# Designing a minibinder for a Massilia DUF600 protein

The target is a DUF600 domain-containing protein from unclassified Massilia, possibly just one domain of it.

Target sequence: MNQTMSEEFYQKIGSEALSWVEDYGGKMLVYAELDDGFIAASMVYESKTPGEATFKFCPSELQDVITSFWENWNKTAGNKTWKVLIYLINSDDFSIDLIYPDQIDPNETATDRRTRIFKSHFPSSRIDYSDPELDDDN

Starting binder: DKYLREALNRAGFDFLRLLRAGDDEKALALLIRVMTEVYRDEGLDPAKAAAEAIKSFDRAIKMARKLPIRFRKQ

All structures and effects on binding described here are a model's predictions, not measurements.

## The binder's tail beside target D36 and G37

Step 1 changes the binder's last residue, Q74→K. The glutamine only grazes target D36 and G37. Predicted binding stays about the same, so the starting design remains the parent, the design on which the next change is made. The lysine finds no steady partner, probably because the chain end is mobile.

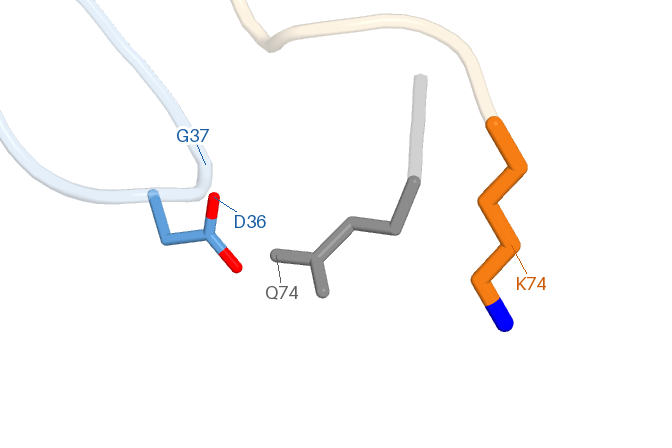
Q74→K near target D36 and G37, with the old side chain in gray, the new one in orange and target residues in blue. Each close-up shows one of several predicted models, with close polar atoms joined by dashes; some don't hold up in repeat predictions, and the text doesn't count them.

Step 2 replaces the same glutamine by Q74→R. This too is predicted to make little difference and is dropped. R74 makes no lasting contact, and although binder R70 gains a hydrogen bond to target S60 and binder R72 a salt bridge to target E71, neither brings an evident benefit.

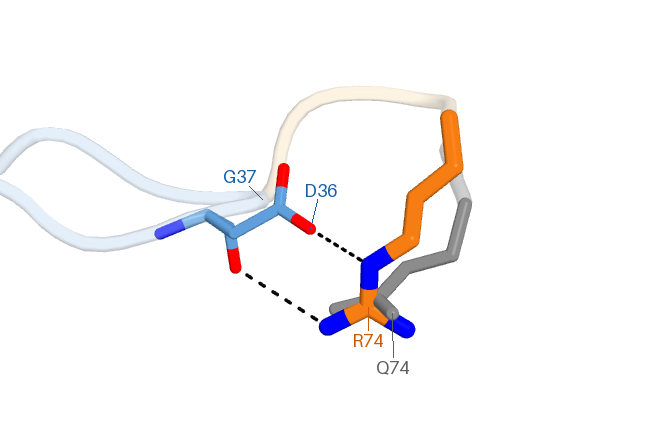
Q74→R beside target D36 and G37.

## Helix 1 and the loop along target I39

Step 3 makes F13→L in helix 1, where the phenylalanine rests against target E33, F38, A40 and A110. The change is predicted to improve binding, and this design becomes the parent. Leucine keeps these contacts apart from A110. A smaller, branched side chain may fit the space more comfortably than a ring.

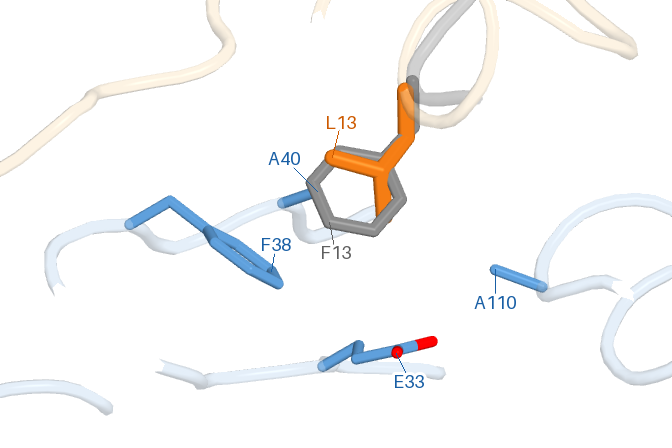
F13→L among target E33, F38, A40 and A110.

Step 4 is R5→Q, near the start of helix 1, where the arginine leans on target P132. Binding is expected to hold steady, and the parent stays. Glutamine lies against target L134 instead, while binder I69 loses touch with target F57. The positive charge seems dispensable here.

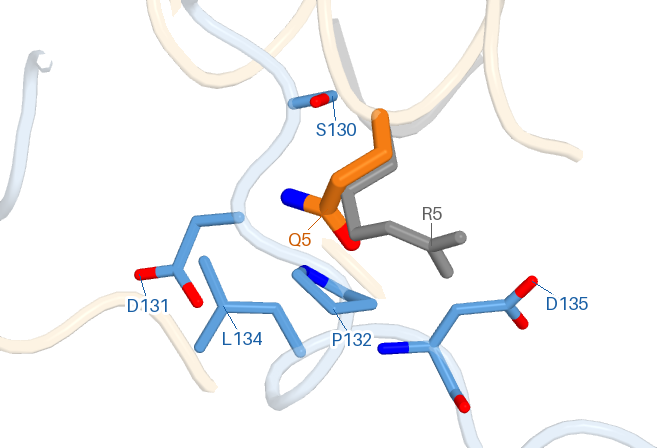
R5→Q near target P132 and L134.

Step 5 tries R70→L in the binder's C-terminal loop. The arginine pairs backbone to backbone with target I39, touches I39 and S60, and forms a salt bridge with D64. No real shift in binding is predicted, and the change is set aside. Leucine gives up S60 and D64 but keeps the backbone bond and packing with I39, which may be enough in this parent.

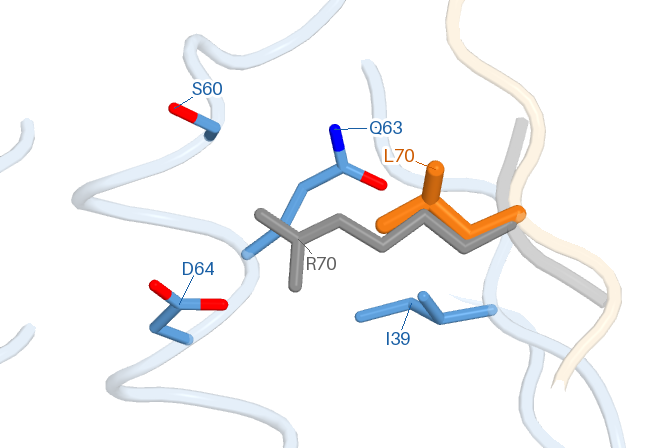
R70→L with target I39, S60, Q63 and D64.

Step 6 makes R17→L in helix 1. The arginine forms a salt bridge with target E33 and lies on F38, but also sits near the like charge of target K83. This is predicted to improve binding and gives the new parent. Leucine keeps only the F38 contact. Removing the repulsion and covering the ring with a nonpolar group probably outweigh the lost salt bridge.

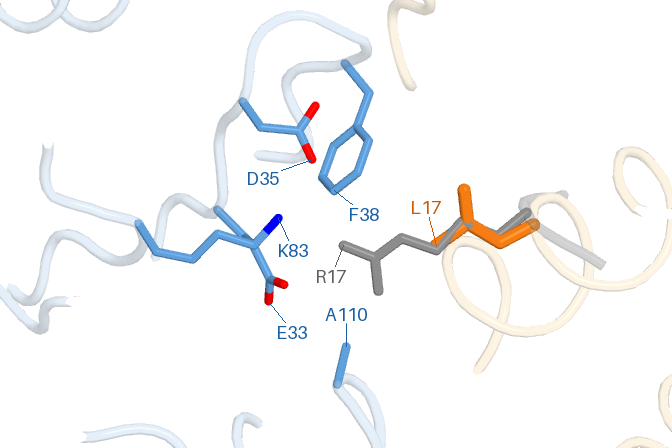
R17→L near target E33, F38 and K83.

Step 7 is R5→L. In this parent the arginine touches target L134 and hydrogen-bonds to its backbone. Modelled binding is essentially unchanged, so the leucine is not kept. It settles against target P132 and L134, perhaps trading the hydrogen bond for packing of similar worth.

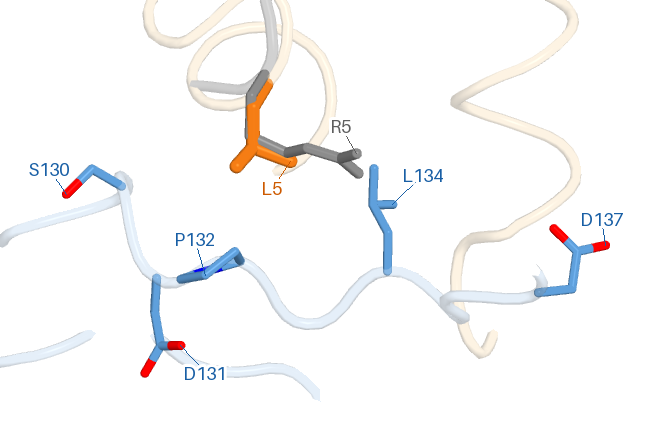
R5→L beside target P132 and L134.

Step 8 makes L13→M, where the leucine now sits on target F38 and A40. The change is predicted to impair binding severely and is discarded. Methionine keeps both contacts and reaches target E33, but binder A11 leaves target T111, and binder R70 loses target Q63 and its bond to the S60 backbone. The longer side chain may nudge the binder out of place.

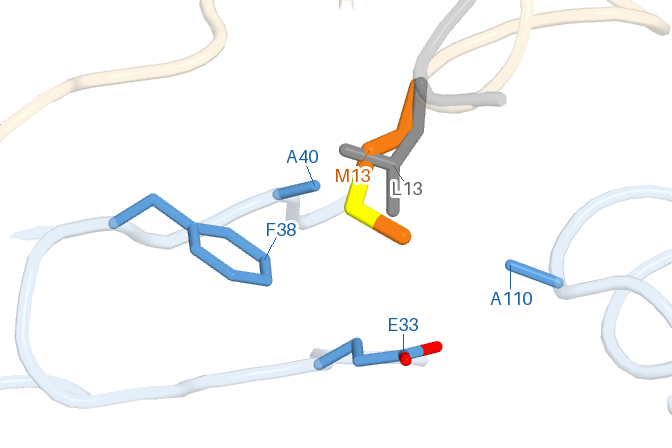
L13→M among target E33, F38 and A40.

Step 9 tests R70→M. Here the arginine has its backbone bond to target I39, lies along I39, S60 and Q63, hydrogen-bonds to S60 and pairs with D64. A large impairment of binding is predicted, and R70 stays. Methionine preserves the packing and backbone bond but loses the side chain's polar links. These may matter more in this parent, but since leucine also lacked them and was tolerated earlier, the contacts do not fully explain the result.

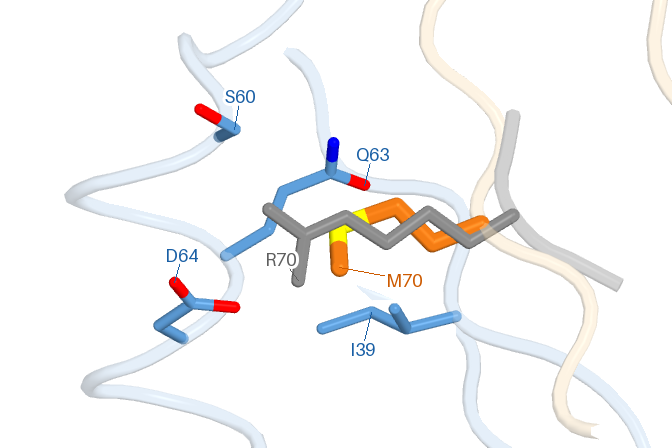
R70→M with target I39, S60, Q63 and D64.

## Around target F38, F57 and Y129

Step 10 is N9→Q in helix 1. The asparagine sits against target F55 and F57, and hydrogen-bonds through its own backbone to R114 and to the backbone of Y129. Lengthening it is predicted to impair binding sharply, so the parent stands. Glutamine keeps those contacts and adds packing on target Y129 and L134, yet binder E6, R70 and R72 each lose a contact. The extra length may crowd a snug site.

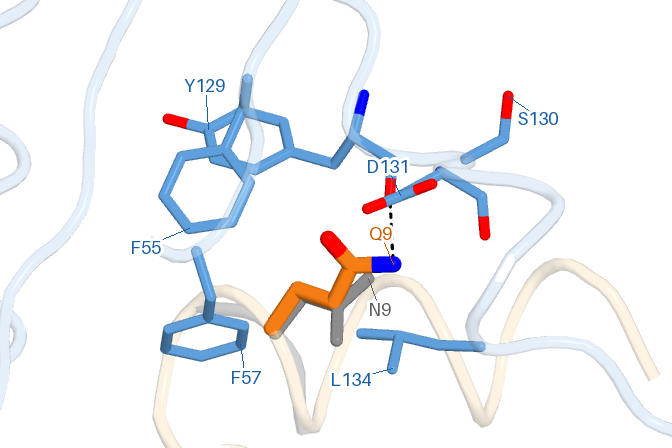
N9→Q among target F55, F57, Y129 and L134.

Step 11 combines R5→Q, E6→M and I54→R. Binder R5 touches and hydrogen-bonds to target L134. Binder E6 lies on target Y129 and S130, close to the like charge of D128, and binder I54, in helix 3, has no steady target contact. Together they are predicted to improve binding, and all three pass into the new parent.

Q5 only brushes target S130 and L134, M6 keeps the packing without the charge, and R54 makes no stable contact. Binder P68 also gains target L134. Relief of the repulsion with D128 is a plausible cause, especially as R5→Q alone was neutral in an earlier parent, but the step cannot separate the three.

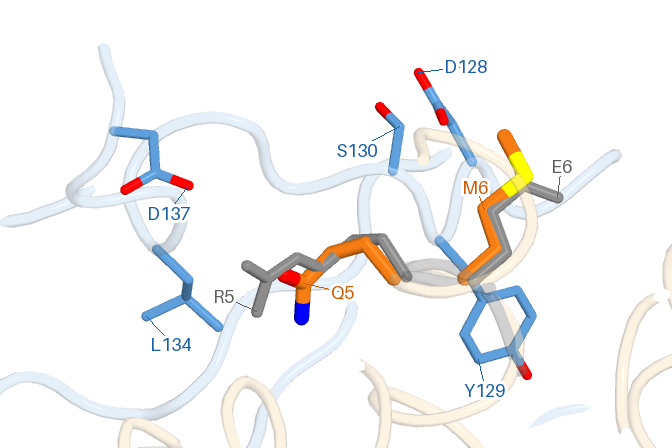
R5→Q and E6→M near target D128, Y129, S130 and L134.

Step 12 makes F71→Y in the binder's loop, where the ring rests on target F38. This is predicted to impair binding greatly and is rejected. Tyrosine still touches F38, but binder L17 loses it and binder I69 loses target F57, while helix 1 rearranges its contacts near target T111. The added hydroxyl may be hard to accommodate in this nonpolar cluster.

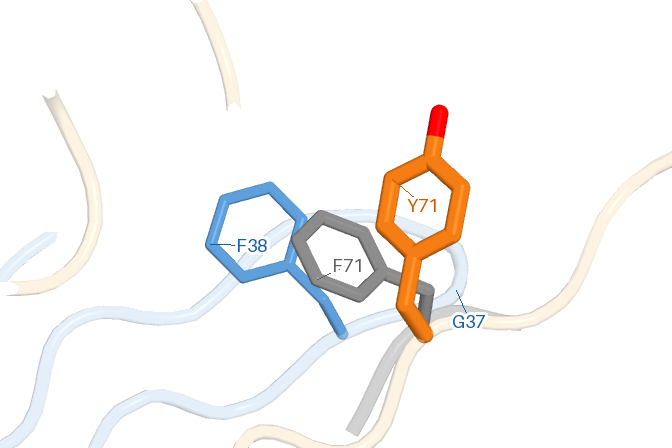
F71→Y beside target G37 and F38.

Step 13 tries N9→W, replacing the asparagine that lies on target F55 and F57 and bonds to R114 and Y129. The model predicts heavily impaired binding, and N9 is retained. Tryptophan spreads onto target Y129 and L134 and bonds to the backbone of D131 instead of Y129. Binder A11, I69 and R70 lose packing, which again suggests that bulk here displaces the rest of the interface.

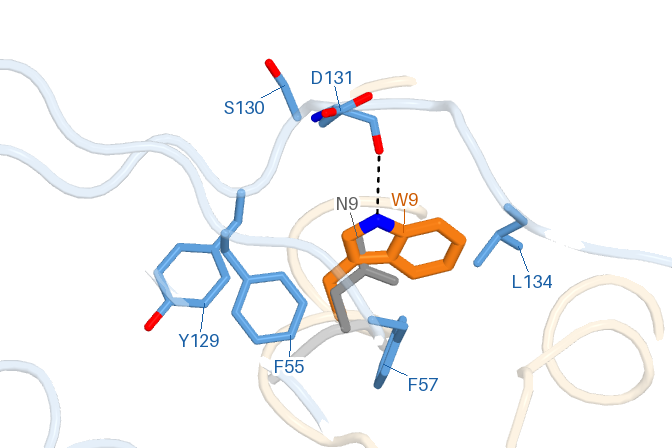
N9→W among target F55, F57, Y129, D131 and L134.

Step 14 swaps the ring on target F38 by F71→I. Predicted binding hardly moves, and the parent is kept. Isoleucine only skims target G37 and F38, so close packing from this position appears optional.

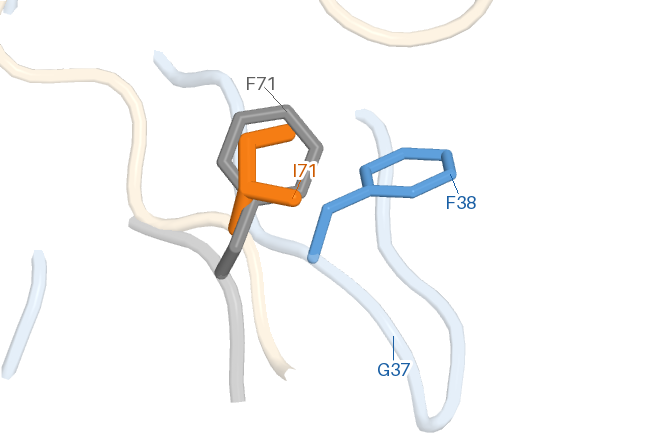
F71→I beside target G37 and F38.

Step 15 combines D41→P, K66→R and F71→L. The backbone of binder D41, in helix 2, hydrogen-bonds to target R126. Binder K66, in helix 3, grazes target D136, and binder F71 rests on target F38. The set is predicted to leave binding much as it was and is not adopted. Proline loses the R126 bond, R66 forms a salt bridge with target D137, and L71 makes only slight contact with target G37 and F38. Gains and losses may cancel, or each may be small.

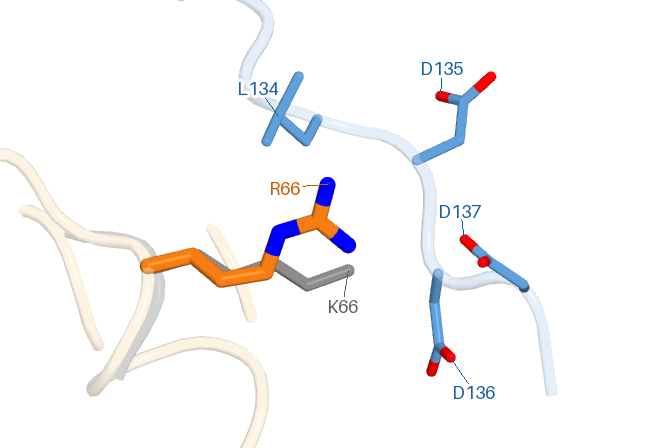
K66→R near target D136 and D137.

Step 16 groups N9→L, K66→Q and F71→L, replacing the binder residues that meet target F55 and F57, D136, and F38, respectively. The combination is predicted to impair binding drastically and is dropped. The model cannot place this binder reliably, so there are no new contacts to interpret. N9→L is a reasonable suspect, given the other changes tried there and the tolerance of L71 in step 15, but it is not isolated.

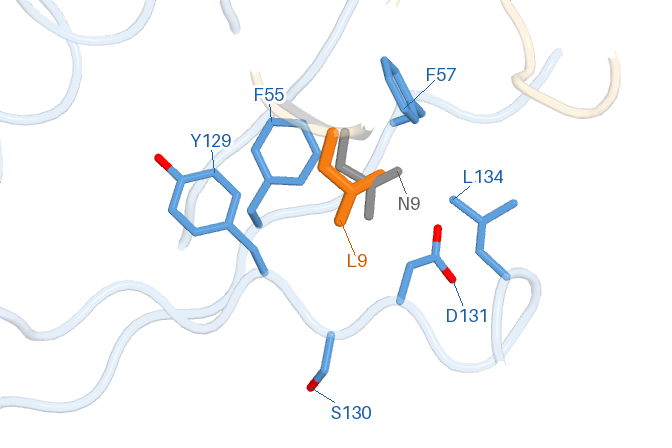
N9→L near target F55, F57 and Y129.

Step 17 makes L67→Q in the binder's loop, where the leucine lies against target F57. Binding is predicted to be strongly impaired, and the leucine stays. Glutamine still touches F57, while binder R72 loses its salt bridge to target E71 and helix 1 contacts shift. A polar amide is probably a poorer cover for the aromatic ring.

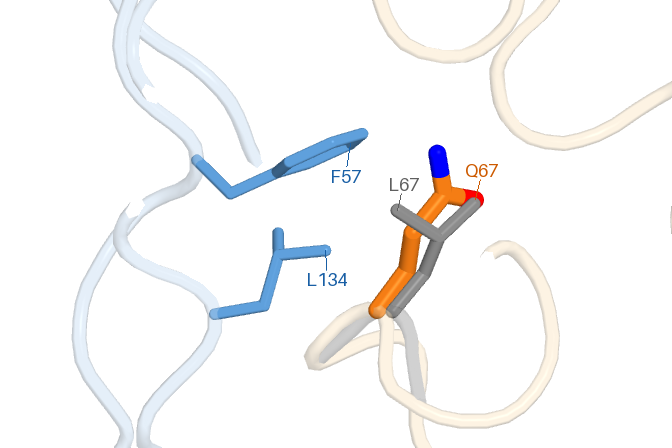
L67→Q beside target F57 and L134.

Step 18 reverses a charge in helix 1 with R10→E. The arginine lies on target Y129, and its backbone hydrogen-bonds to R114. The change is predicted to impair binding and is not kept. Glutamate preserves both contacts, though binder P68 loses target L134. The contacts say little about why, but a negative charge may be unwelcome near acidic target residues such as D128.

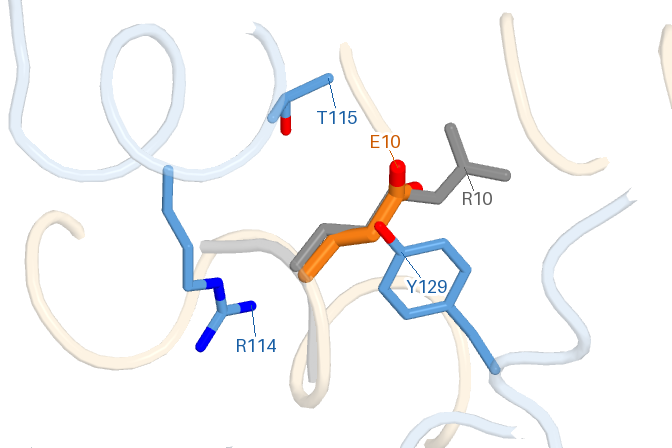
R10→E near target R114 and Y129.

## The resulting complex

The best design is the one from step 11, carrying R5→Q, E6→M, F13→L, R17→L and I54→R. These are predicted to improve binding greatly over the start, and the interface is modelled with confidence.

Final binder: DKYLQMALNRAGLDFLLLLRAGDDEKALALLIRVMTEVYRDEGLDPAKAAAEARKSFDRAIKMARKLPIRFRKQ

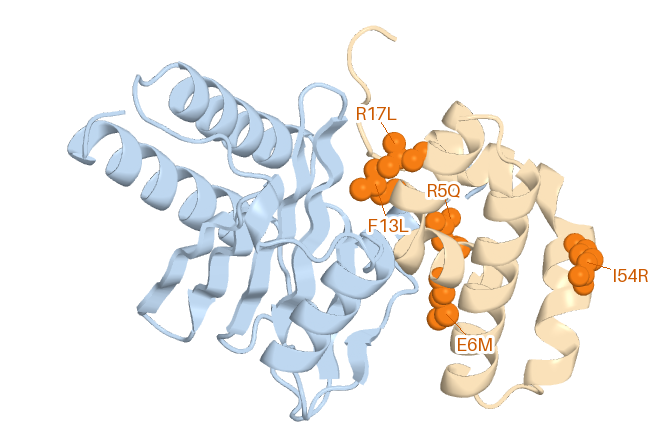
The whole final complex, with the target in pale blue, the binder in pale orange and the side chains that differ from the start as orange spheres.

## What the target wants

The predictions favor a binder whose helix 1 and C-terminal loop cover target F38, A40, F55 and F57 with well-sized, mostly nonpolar side chains. On the binder, that means leucine at 13 rather than phenylalanine or methionine, and leucine at 17 and 67. Position 71 accepts phenylalanine or isoleucine. Position 9 favors a compact asparagine that can bond to the backbone of target Y129.

Polar contacts surround this core. Binder R70 and R72 pair with the backbone of target I39 and G37, and form salt bridges with D64 and E71. Arginine is the safest choice at 70, although leucine was tolerated once. Binder D14 bonds to target A110 and T111, and binder R33 and E42 pair with target D112 and R126, though none of these three binder residues was varied. Binder positions 5 and 74 are indifferent to the changes tried.

The predictions argue against extra bulk at binder position 9, tyrosine at 71, a polar amide at 67 and glutamate at 10. They also suggest avoiding like charges near target K83 and, less certainly, D128. Added contacts at one position are no guarantee of better predicted binding, since they often come with losses elsewhere.